Reading nanobody edits against restriction endonuclease subunit S

The binder covers a largely helical surface of restriction endonuclease subunit S from Pseudomonadota, where leucines lie among charged and polar side chains, along with a hydrophobic loop near the start of the chain.

Target sequence: MVYPKLRFPQFKDCEGWRVVRISDLLVEKKRPVKLENETEYCLVTVKRRHGGITLREVAKGKEIKVQSQFRVFTDDFLISKRQIVHCACGVLPEELDGSIVSNEYSVLNAKENVNITFFNYFCHQPIVEKSFLDCSSGIVIEKMLFKLDEWMKQEFYFPKNPKEQQAIADCLSSLDKLINEENEQIGRLKDHKKGLMQQLFPNI

Starting nanobody (VHH): QLQLVESGGGLVQAGGSLRLSCTASGSYFLMGWFRQGPGKEREFVAYIIADLDLTYYADSVKGRFTISRDNAKNTLYLQMNSLKSEDTAVYYCAAVPSNLLTNVVWGKGTRVTVSS

Predicted complex (target, then binder):
Amino acid sequence: MVYPKLRFPQFKDCEGWRVVRISDLLVEKKRPVKLENETEYCLVTVKRRHGGITLREVAKGKEIKVQSQFRVFTDDFLISKRQIVHCACGVLPEELDGSIVSNEYSVLNAKENVNITFFNYFCHQPIVEKSFLDCSSGIVIEKMLFKLDEWMKQEFYFPKNPKEQQAIADCLSSLDKLINEENEQIGRLKDHKKGLMQQLFPNI
Amino acid sequence: QLQLVESGGGLVQAGGSLRLSCTASGSYFLMGWFRQGPGKEREFVAYIIADLDLTYYADSVKGRFTISRDNAKNTLYLQMNSLKSEDTAVYYCAAVPSNLLTNVVWGKGTRVTVSS
């Protein structure tokens, strides 16, 4: 059990963060879609370096070469199996609800008492980012493939109270709002956000 | 709706001091100071996260500027010491409201001129 260097006052006397497995936090979802030739489908890209998830294209079923496709919905957590070593993961936003992805992606959903927005920030920690590489196989970075079953067994310190998860997510989201409102000259504020995350998240 | 009112700007000689104030009409997660010098883009100066009493400063002002708050008055301060001509700018207060569905709020700014 560990304690962050910086903690919101309402949680100061609460239990510290405990070790959990990723499989205690997330569950994999597979929702196969039978593609129909004339139906339009939204396909998405999960950007590297926690860049978020964006629309890639809209295509008819007959135009989609990989026929094995799966539905994804708002608040699903997506991992690009080939690009996760570059931190290509994120939460599906509402505007992309009902999109499809191939087997190139792992699709996960939060279990009870897990805030997916907090979990997304949790994945920005260097120790979690290292786990993406550690749970990928390959000789060179460009050919590595993520092993979800191995990653799901990885253990991290995590706050059990969803109210604490929400408070941390709100704090980091407010700083992101400020960063996004400004131009690129606030790069030092982005560096500070990384340090604040290290203080809000216990570092072993 | 959250509103911000700055005050305390003025003319000061290099090496001097000024204190800026920013009074908020409501609750916020984060407040800070930005500035825009002549012919320059707006740049970050300092901020405070209210619930954490956490402060952070741009490198250009570290050790010279101190951000603080008075909770009873809902007022943010920027104490500016050892002022340099490069600190000449319009200083803006900004806040992220407690309602995270709303946008960042900006004050109208207060002018600081540092003469050599």
């Amino acid at each position: 059990m560990v304690y962050p260097k910086l903690r919101f006052p309402q949680f100061k006397d609460c239990e510290g963060w405990r070790v959990v497995r990723i499989s205690d936090l997330l569950v994999e979802k597979k929702r196969p879609v039978k593609l129909e030739n004339e139906t339009e489908y939204c396909l998405v890209t999960v950007k590297r370096r926690h860049g978020g998830i964006t629309l890639r294209e809209v295509a008819k079923g007959k135009e989609i070469k990989v026929q094995s496709q799966f539905r994804v919905f708002t608040d699903d957590f997506l991992i690009s199996k080939r690009q996760i070593v570059h931190c290509a993961c994120g939460v599906l936003p509402e505007e992309l609800d009902g999109s499809i992805v191939s087997n190139e992606y792992s699709v996960l959903n939060a279990k009870e008492n897990v805030n997916i927005t907090f979990f997304n920030y949790f994945c920005h920690q260097p120790i979690v980012e290292k786990s993406f590489l550690d749970c990928s196989s390959g000789i060179v970075i460009e050919k590595m493939l993520f092993k979800l079953d191995e990653w799901m067994k990885q253990e991290f310190y995590f706050p059990k109270n969803p109210k604490e998860q929400q408070a941390i997510a709100d704090c980091l989201s407010s700083l992101d709002k400020l960063i996004n409102e400004e131009n690129e000259q606030i790069g030092r504020l982005k560096d500070h956000k990384k340090g604040l995350m290290q203080q809000l998240f216990p570092n072993i | 709706q959250l509103q911000l009112v700055e005050s305390g700007g003025g003319l000061v000689q290099a090496g001097g001091s000024l204190r800026l104030s920013c009074t908020a009409s409501g609750s916020y997660f984060l407040m800070g100071w930005f500035r825009q010098g002549p012919g320059k883009e707006r740049e970050f100066v300092a901020y405070i996260i209210a619930d954490l009493d956490l402060t952070y400063y741009a490198d250009s002002v570290k050790g010279r500027f101190t951000i603080s708050r008075d909770n009873a008055k809902n007022t943010l301060y920027l104490q500016m010491n050892s002022l340099k001509s490069e600190d000449t700018a319009v200083y803006y207060c900004a806040a992220v409201p407690s309602n995270l569905l709303t946008n960042v709020v900006w004050g109208k700014g207060t002018r600081v001129t540092v003469s050599s």

Numbering runs sequentially along each chain, not by an antibody scheme. Every structure and every effect on binding described here comes from computation, not experiment. Each round edits the parent sequence, meaning the best design so far, and is compared with it.

Round 1 pairs L54->I with V104->P. Binder L54 rests against target L6 and L196, and binder V104 against target K177, L178 and E181. Is the predicted effect on affinity enhancing, neutral or detrimental?

Result: Detrimental. The variant cannot be placed reliably on the target, and the pairing hides which edit is responsible. Neither is kept.

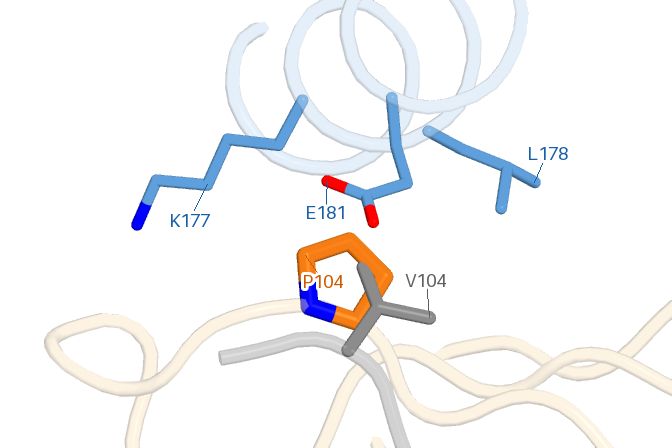
V104->P beside target K177, L178 and E181, with the old side chain gray, the new one orange and target residues blue. Each close-up shows one of several predicted models, with close polar atoms joined by dashes; some don't hold up in repeat predictions, and the text doesn't count them.

Round 2 makes L52->T in the binder's CDR2 loop, where leucine touches target L6 and F8. Can we order it without worrying about losing binding?

Result: No, binding is predicted to drop. No dependable bound arrangement emerges. Threonine may be too short and polar for this hydrophobic patch, and L52 stays.

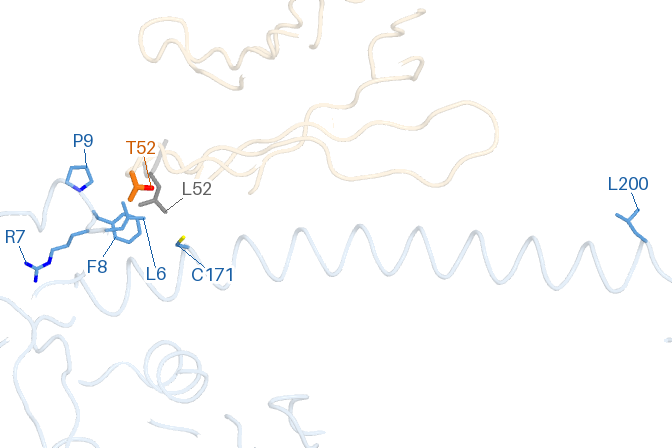
L52->T near target L6, F8 and C171.

Round 3 combines Y56->D and L100->W. Binder Y56 lies against target L189 and H192, while binder L100 touches target D170 and S174 and has a backbone hydrogen bond with K177. Is this version expected to be a better binder than the parent sequence?

Result: No, it is modelled as a poorer one. Its placement is uncertain, so no contacts explain the loss. Both edits are dropped.

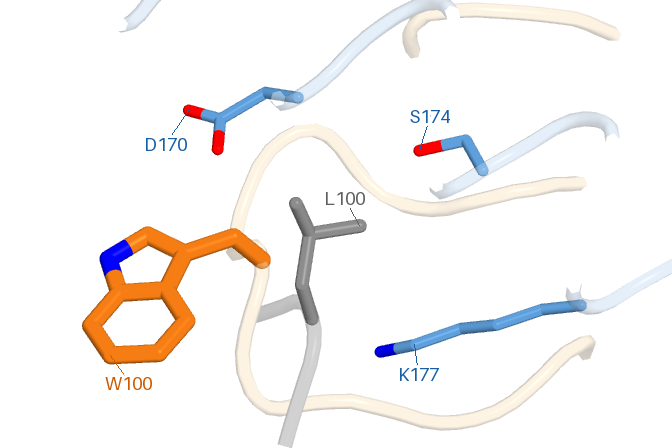
L100->W beside target D170, S174 and K177.

Round 4 tries Y56->L, replacing the ring that meets target L189 and H192. Is this variant predicted to be the better binder?

Result: No, predicted worse, with no convincing bound structure. A hydrophobic side chain alone apparently cannot stand in for tyrosine, which stays.

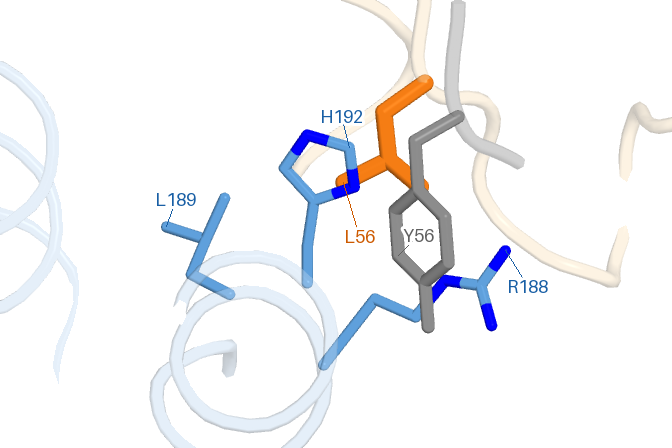
Y56->L beside target R188, L189 and H192.

Round 5 makes V96->I at the base of the binder's CDR3 loop, where valine touches target S174. Is the computed effect enhancing, neutral or detrimental?

Result: Neutral. Isoleucine reaches target K177 as well as S174, and binder E41 and F44 pick up target N183 and E182, respectively. The extra contacts bring no clear benefit, so V96 stays.

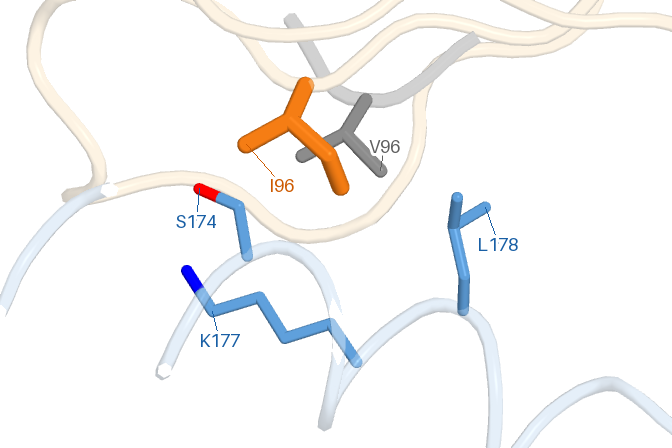
V96->I beside target S174, K177 and L178.

Round 6 joins F29->Y, in CDR1, with L100->W. Both old residues touch target D170 and S174. Can we order this pair without expecting to lose binding?

Result: No, predicted binding falls, and the binder finds no reliable position. Both variants with W100 fare worse, which casts suspicion on its bulk without isolating it. Neither edit is kept.

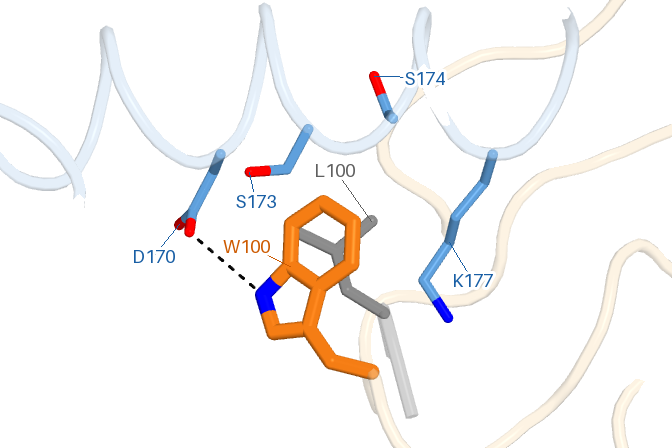
L100->W among target D170, S173, S174 and K177.

Round 7 pairs F29->N with L30->I. Binder F29 covers target D170 and S174, and binder L30 meets target L175 and L178. Is this version expected to bind better than the parent sequence?

Result: Yes, it is modelled as far better, and both edits carry forward. N29 hydrogen-bonds to target S174, while I30 sits against S174 and L175. A small amide plausibly suits this polar spot better than a phenyl ring, though the gain belongs to the pair.

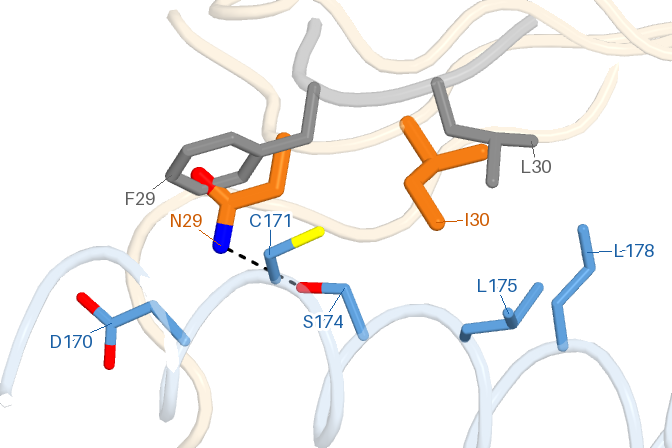
F29->N and L30->I beside target D170, S174, L175 and L178.

Round 8 makes Y47->S in the binder's framework, where tyrosine touches target L175 and hydrogen-bonds to H192. Is this variant predicted to be the better binder?

Result: Yes, predicted better, and S47 joins the parent sequence. Serine only grazes target L189 and H192, so contacts do not explain the gain. Perhaps the smaller side chain relieves crowding.

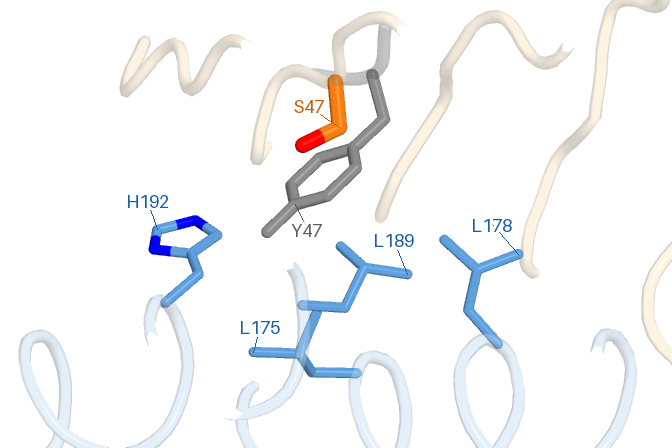
Y47->S near target L175, L178, L189 and H192.

Round 9 tries L52->F at the leucine resting on target L6 and F8. Is the modelled effect on affinity enhancing, neutral or detrimental?

Result: Detrimental, although phenylalanine keeps both contacts and adds target L200. Since threonine also loses, the site seems to favor leucine's shape as well as its hydrophobicity. L52 stays.

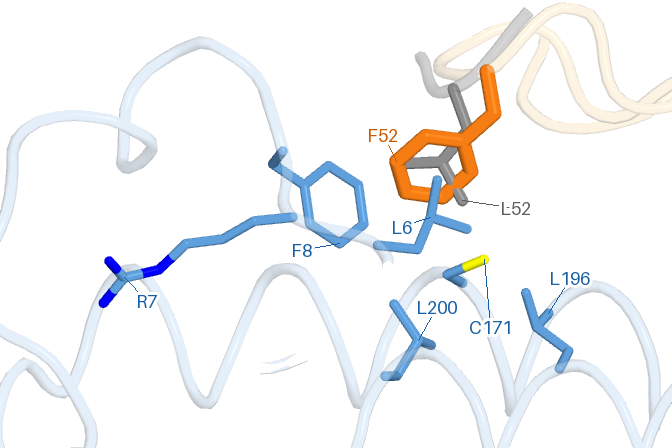
L52->F near target L6, F8, L196 and L200.

Round 10 combines N29->Q and V104->P. Binder N29 hydrogen-bonds to target S174, and binder V104 lies on target K177, L178 and E181. Can we order this without worrying about binding?

Result: No, predicted binding drops sharply, and neither edit is kept. Q29 merely brushes target D170 and S174, without the hydrogen bond. P104 keeps valine's partners, but target K177 loses its contact with binder V96 and its backbone hydrogen bond with binder T102. Either edit could contribute.

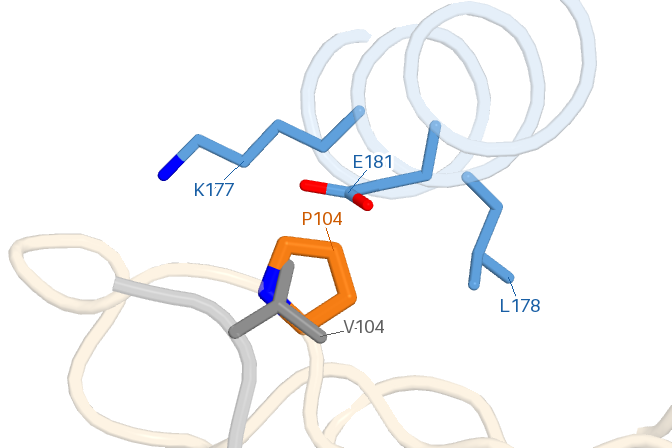
V104->P beside target K177, L178 and E181.

Round 11 makes D51->G in CDR2, where aspartate lies against target F8. Is this version expected to be a better binder than the parent sequence?

Result: No, they are predicted to be on par, so D51 remains. Glycine hardly reaches target F8 and P9. Any benefit from removing a charge beside the ring may be cancelled by lost packing.

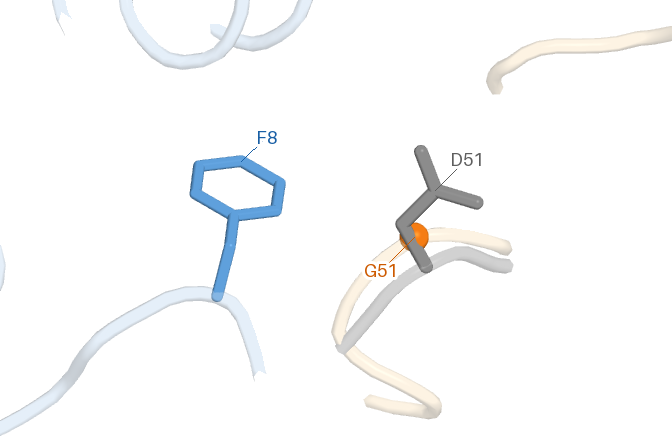
D51->G beside target F8.

Round 12 tries D51->A at the same aspartate facing target F8. Is this variant predicted to be the better binder?

Result: Yes, predicted better, and A51 carries forward. Alanine keeps the contact with target F8. Its methyl group likely offers the ring a nonpolar surface that glycine lacks, without aspartate's charge.

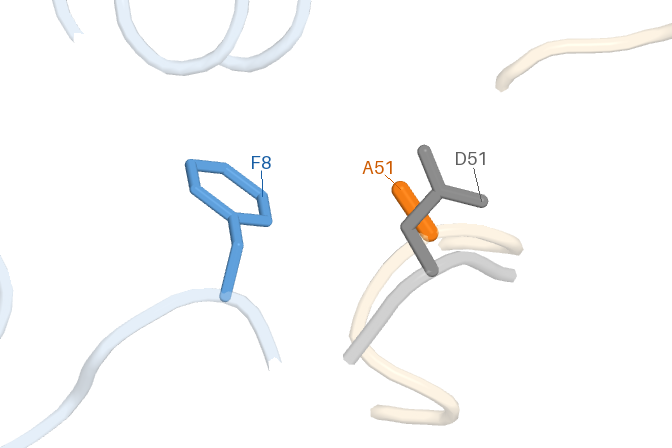
D51->A beside target F8.

Round 13 applies Y56->L to the current parent sequence, where tyrosine touches target H192 and hydrogen-bonds to the backbone of R188. Is the predicted effect enhancing, neutral or detrimental?

Result: Detrimental, so Y56 stays. Leucine touches target R188, L189 and H192, and binder F44 and I49 gain target R188 and L175, respectively. However, the hydrogen bond disappears, as does a salt bridge from binder R42 to target E181. The added packing apparently cannot repay those losses.

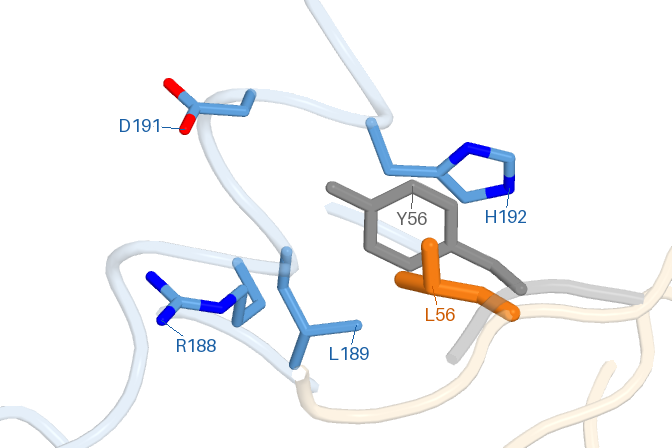
Y56->L among target R188, L189, D191 and H192.

Round 14 pairs I49->L with Y56->W. Binder I49 touches target C171, while binder Y56 engages target R188 and H192. Can we order the pair without expecting weaker binding?

Result: No, binding is predicted to fall, and both edits are dropped. L49 still meets target C171, but W56 finds no stable partner. Binder R42 shifts its salt bridge from target E181 to E182, and binder L100 stops packing against target K177. Tryptophan may fit poorly, though this round does not isolate it.

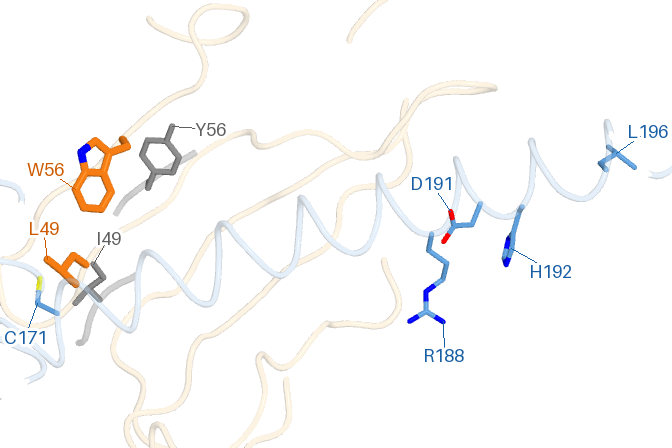
I49->L and Y56->W near target C171, R188 and H192.

Round 15 makes V96->H, where valine now sits against target S174, K177 and L178. Is this version expected to bind better than the parent sequence?

Result: No, it is modelled as far poorer, and V96 stays. Histidine hydrogen-bonds to target S174 and touches K177, while binder N29 and I30 add packing against target S174 and L178, respectively. Yet binder L100 loses its hold on target S174 and K177, including the backbone hydrogen bond. The polar ring probably displaces this neighbor in a way isoleucine does not.

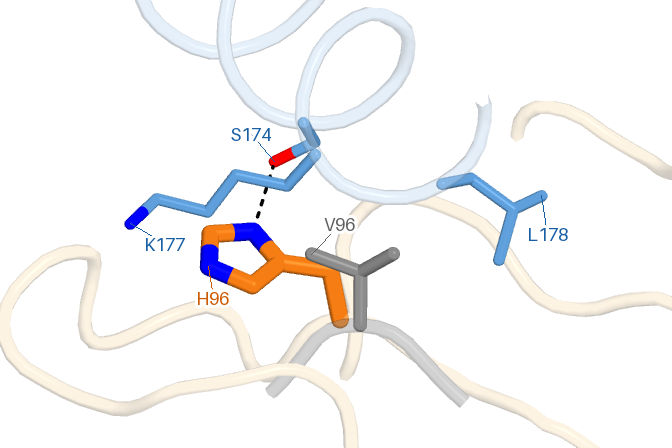
V96->H beside target S174, K177 and L178.

Round 16 tries V104->P alone, at the valine lying on target K177, L178 and E181. Is this variant predicted to be the better binder?

Result: No, predicted worse, so V104 stays. Proline keeps those partners, binder W106 gains target E182, and binder R42 switches from target E181 to E182. As in round 10, target K177 loses its links to binder V96 and T102, suggesting that proline's rigid backbone distorts CDR3. The larger drop in that round hints that N29->Q has its own cost.

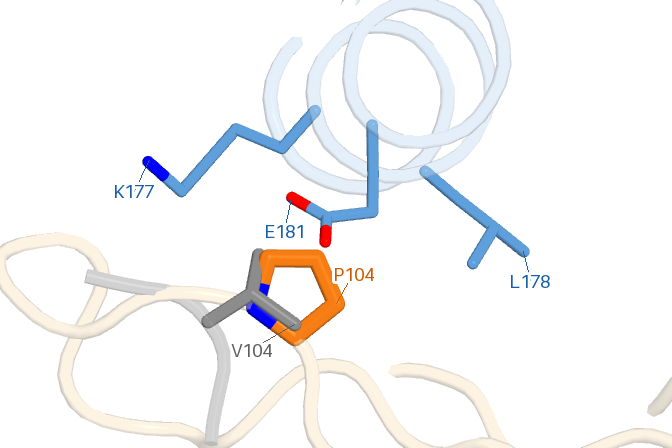
V104->P beside target K177, L178 and E181.

The best design of the series carries F29->N, L30->I, Y47->S and D51->A. It is predicted to bind far better than the start, and its interface is modelled with confidence.

Final sequence: QLQLVESGGGLVQAGGSLRLSCTASGSYNIMGWFRQGPGKEREFVASIIAALDLTYYADSVKGRFTISRDNAKNTLYLQMNSLKSEDTAVYYCAAVPSNLLTNVVWGKGTRVTVSS

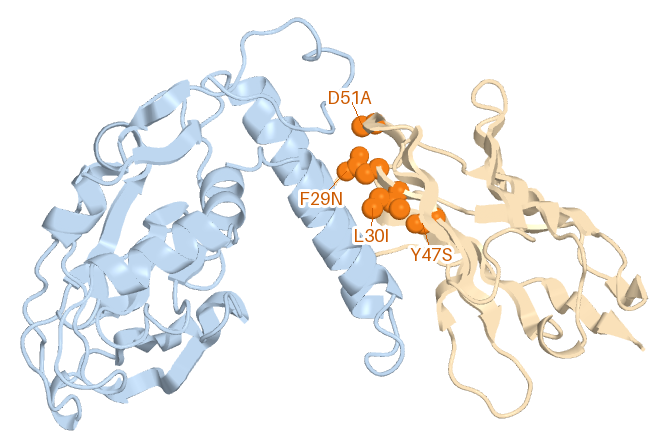
The whole final complex, with the target pale blue, the binder pale orange and side chains that differ from the start as orange spheres.

Along the target helix from D170 to E181, the predictions favor compact side chains and well-placed hydrogen bonds. Binder N29 and I30, favored as a pair, give target S174 a polar partner and L175 an aliphatic one. Aliphatic binder residues V96, L100 and V104 surround target K177, supported by backbone hydrogen bonds from binder L100 and T102, while binder R42 and W106 engage target E181.

At the target loop bearing L6 and F8, the predictions favor a small nonpolar alanine at binder position 51 and leucine at 52. Near target R188 and H192, they favor serine over tyrosine at 47 and a hydrogen-bonding tyrosine at 56, with binder D59 forming a salt bridge to target R188.

In the binder, the predictions argue against histidine at 96, proline at 104, threonine or phenylalanine at 52, and leucine at 56. Glutamine at 29, isoleucine at 54, leucine at 49, aspartate or tryptophan at 56, and tryptophan at 100 lose only in pairs, so the case against each is less certain. Across this surface, a good fit that preserves neighboring contacts appears to matter more than adding new ones.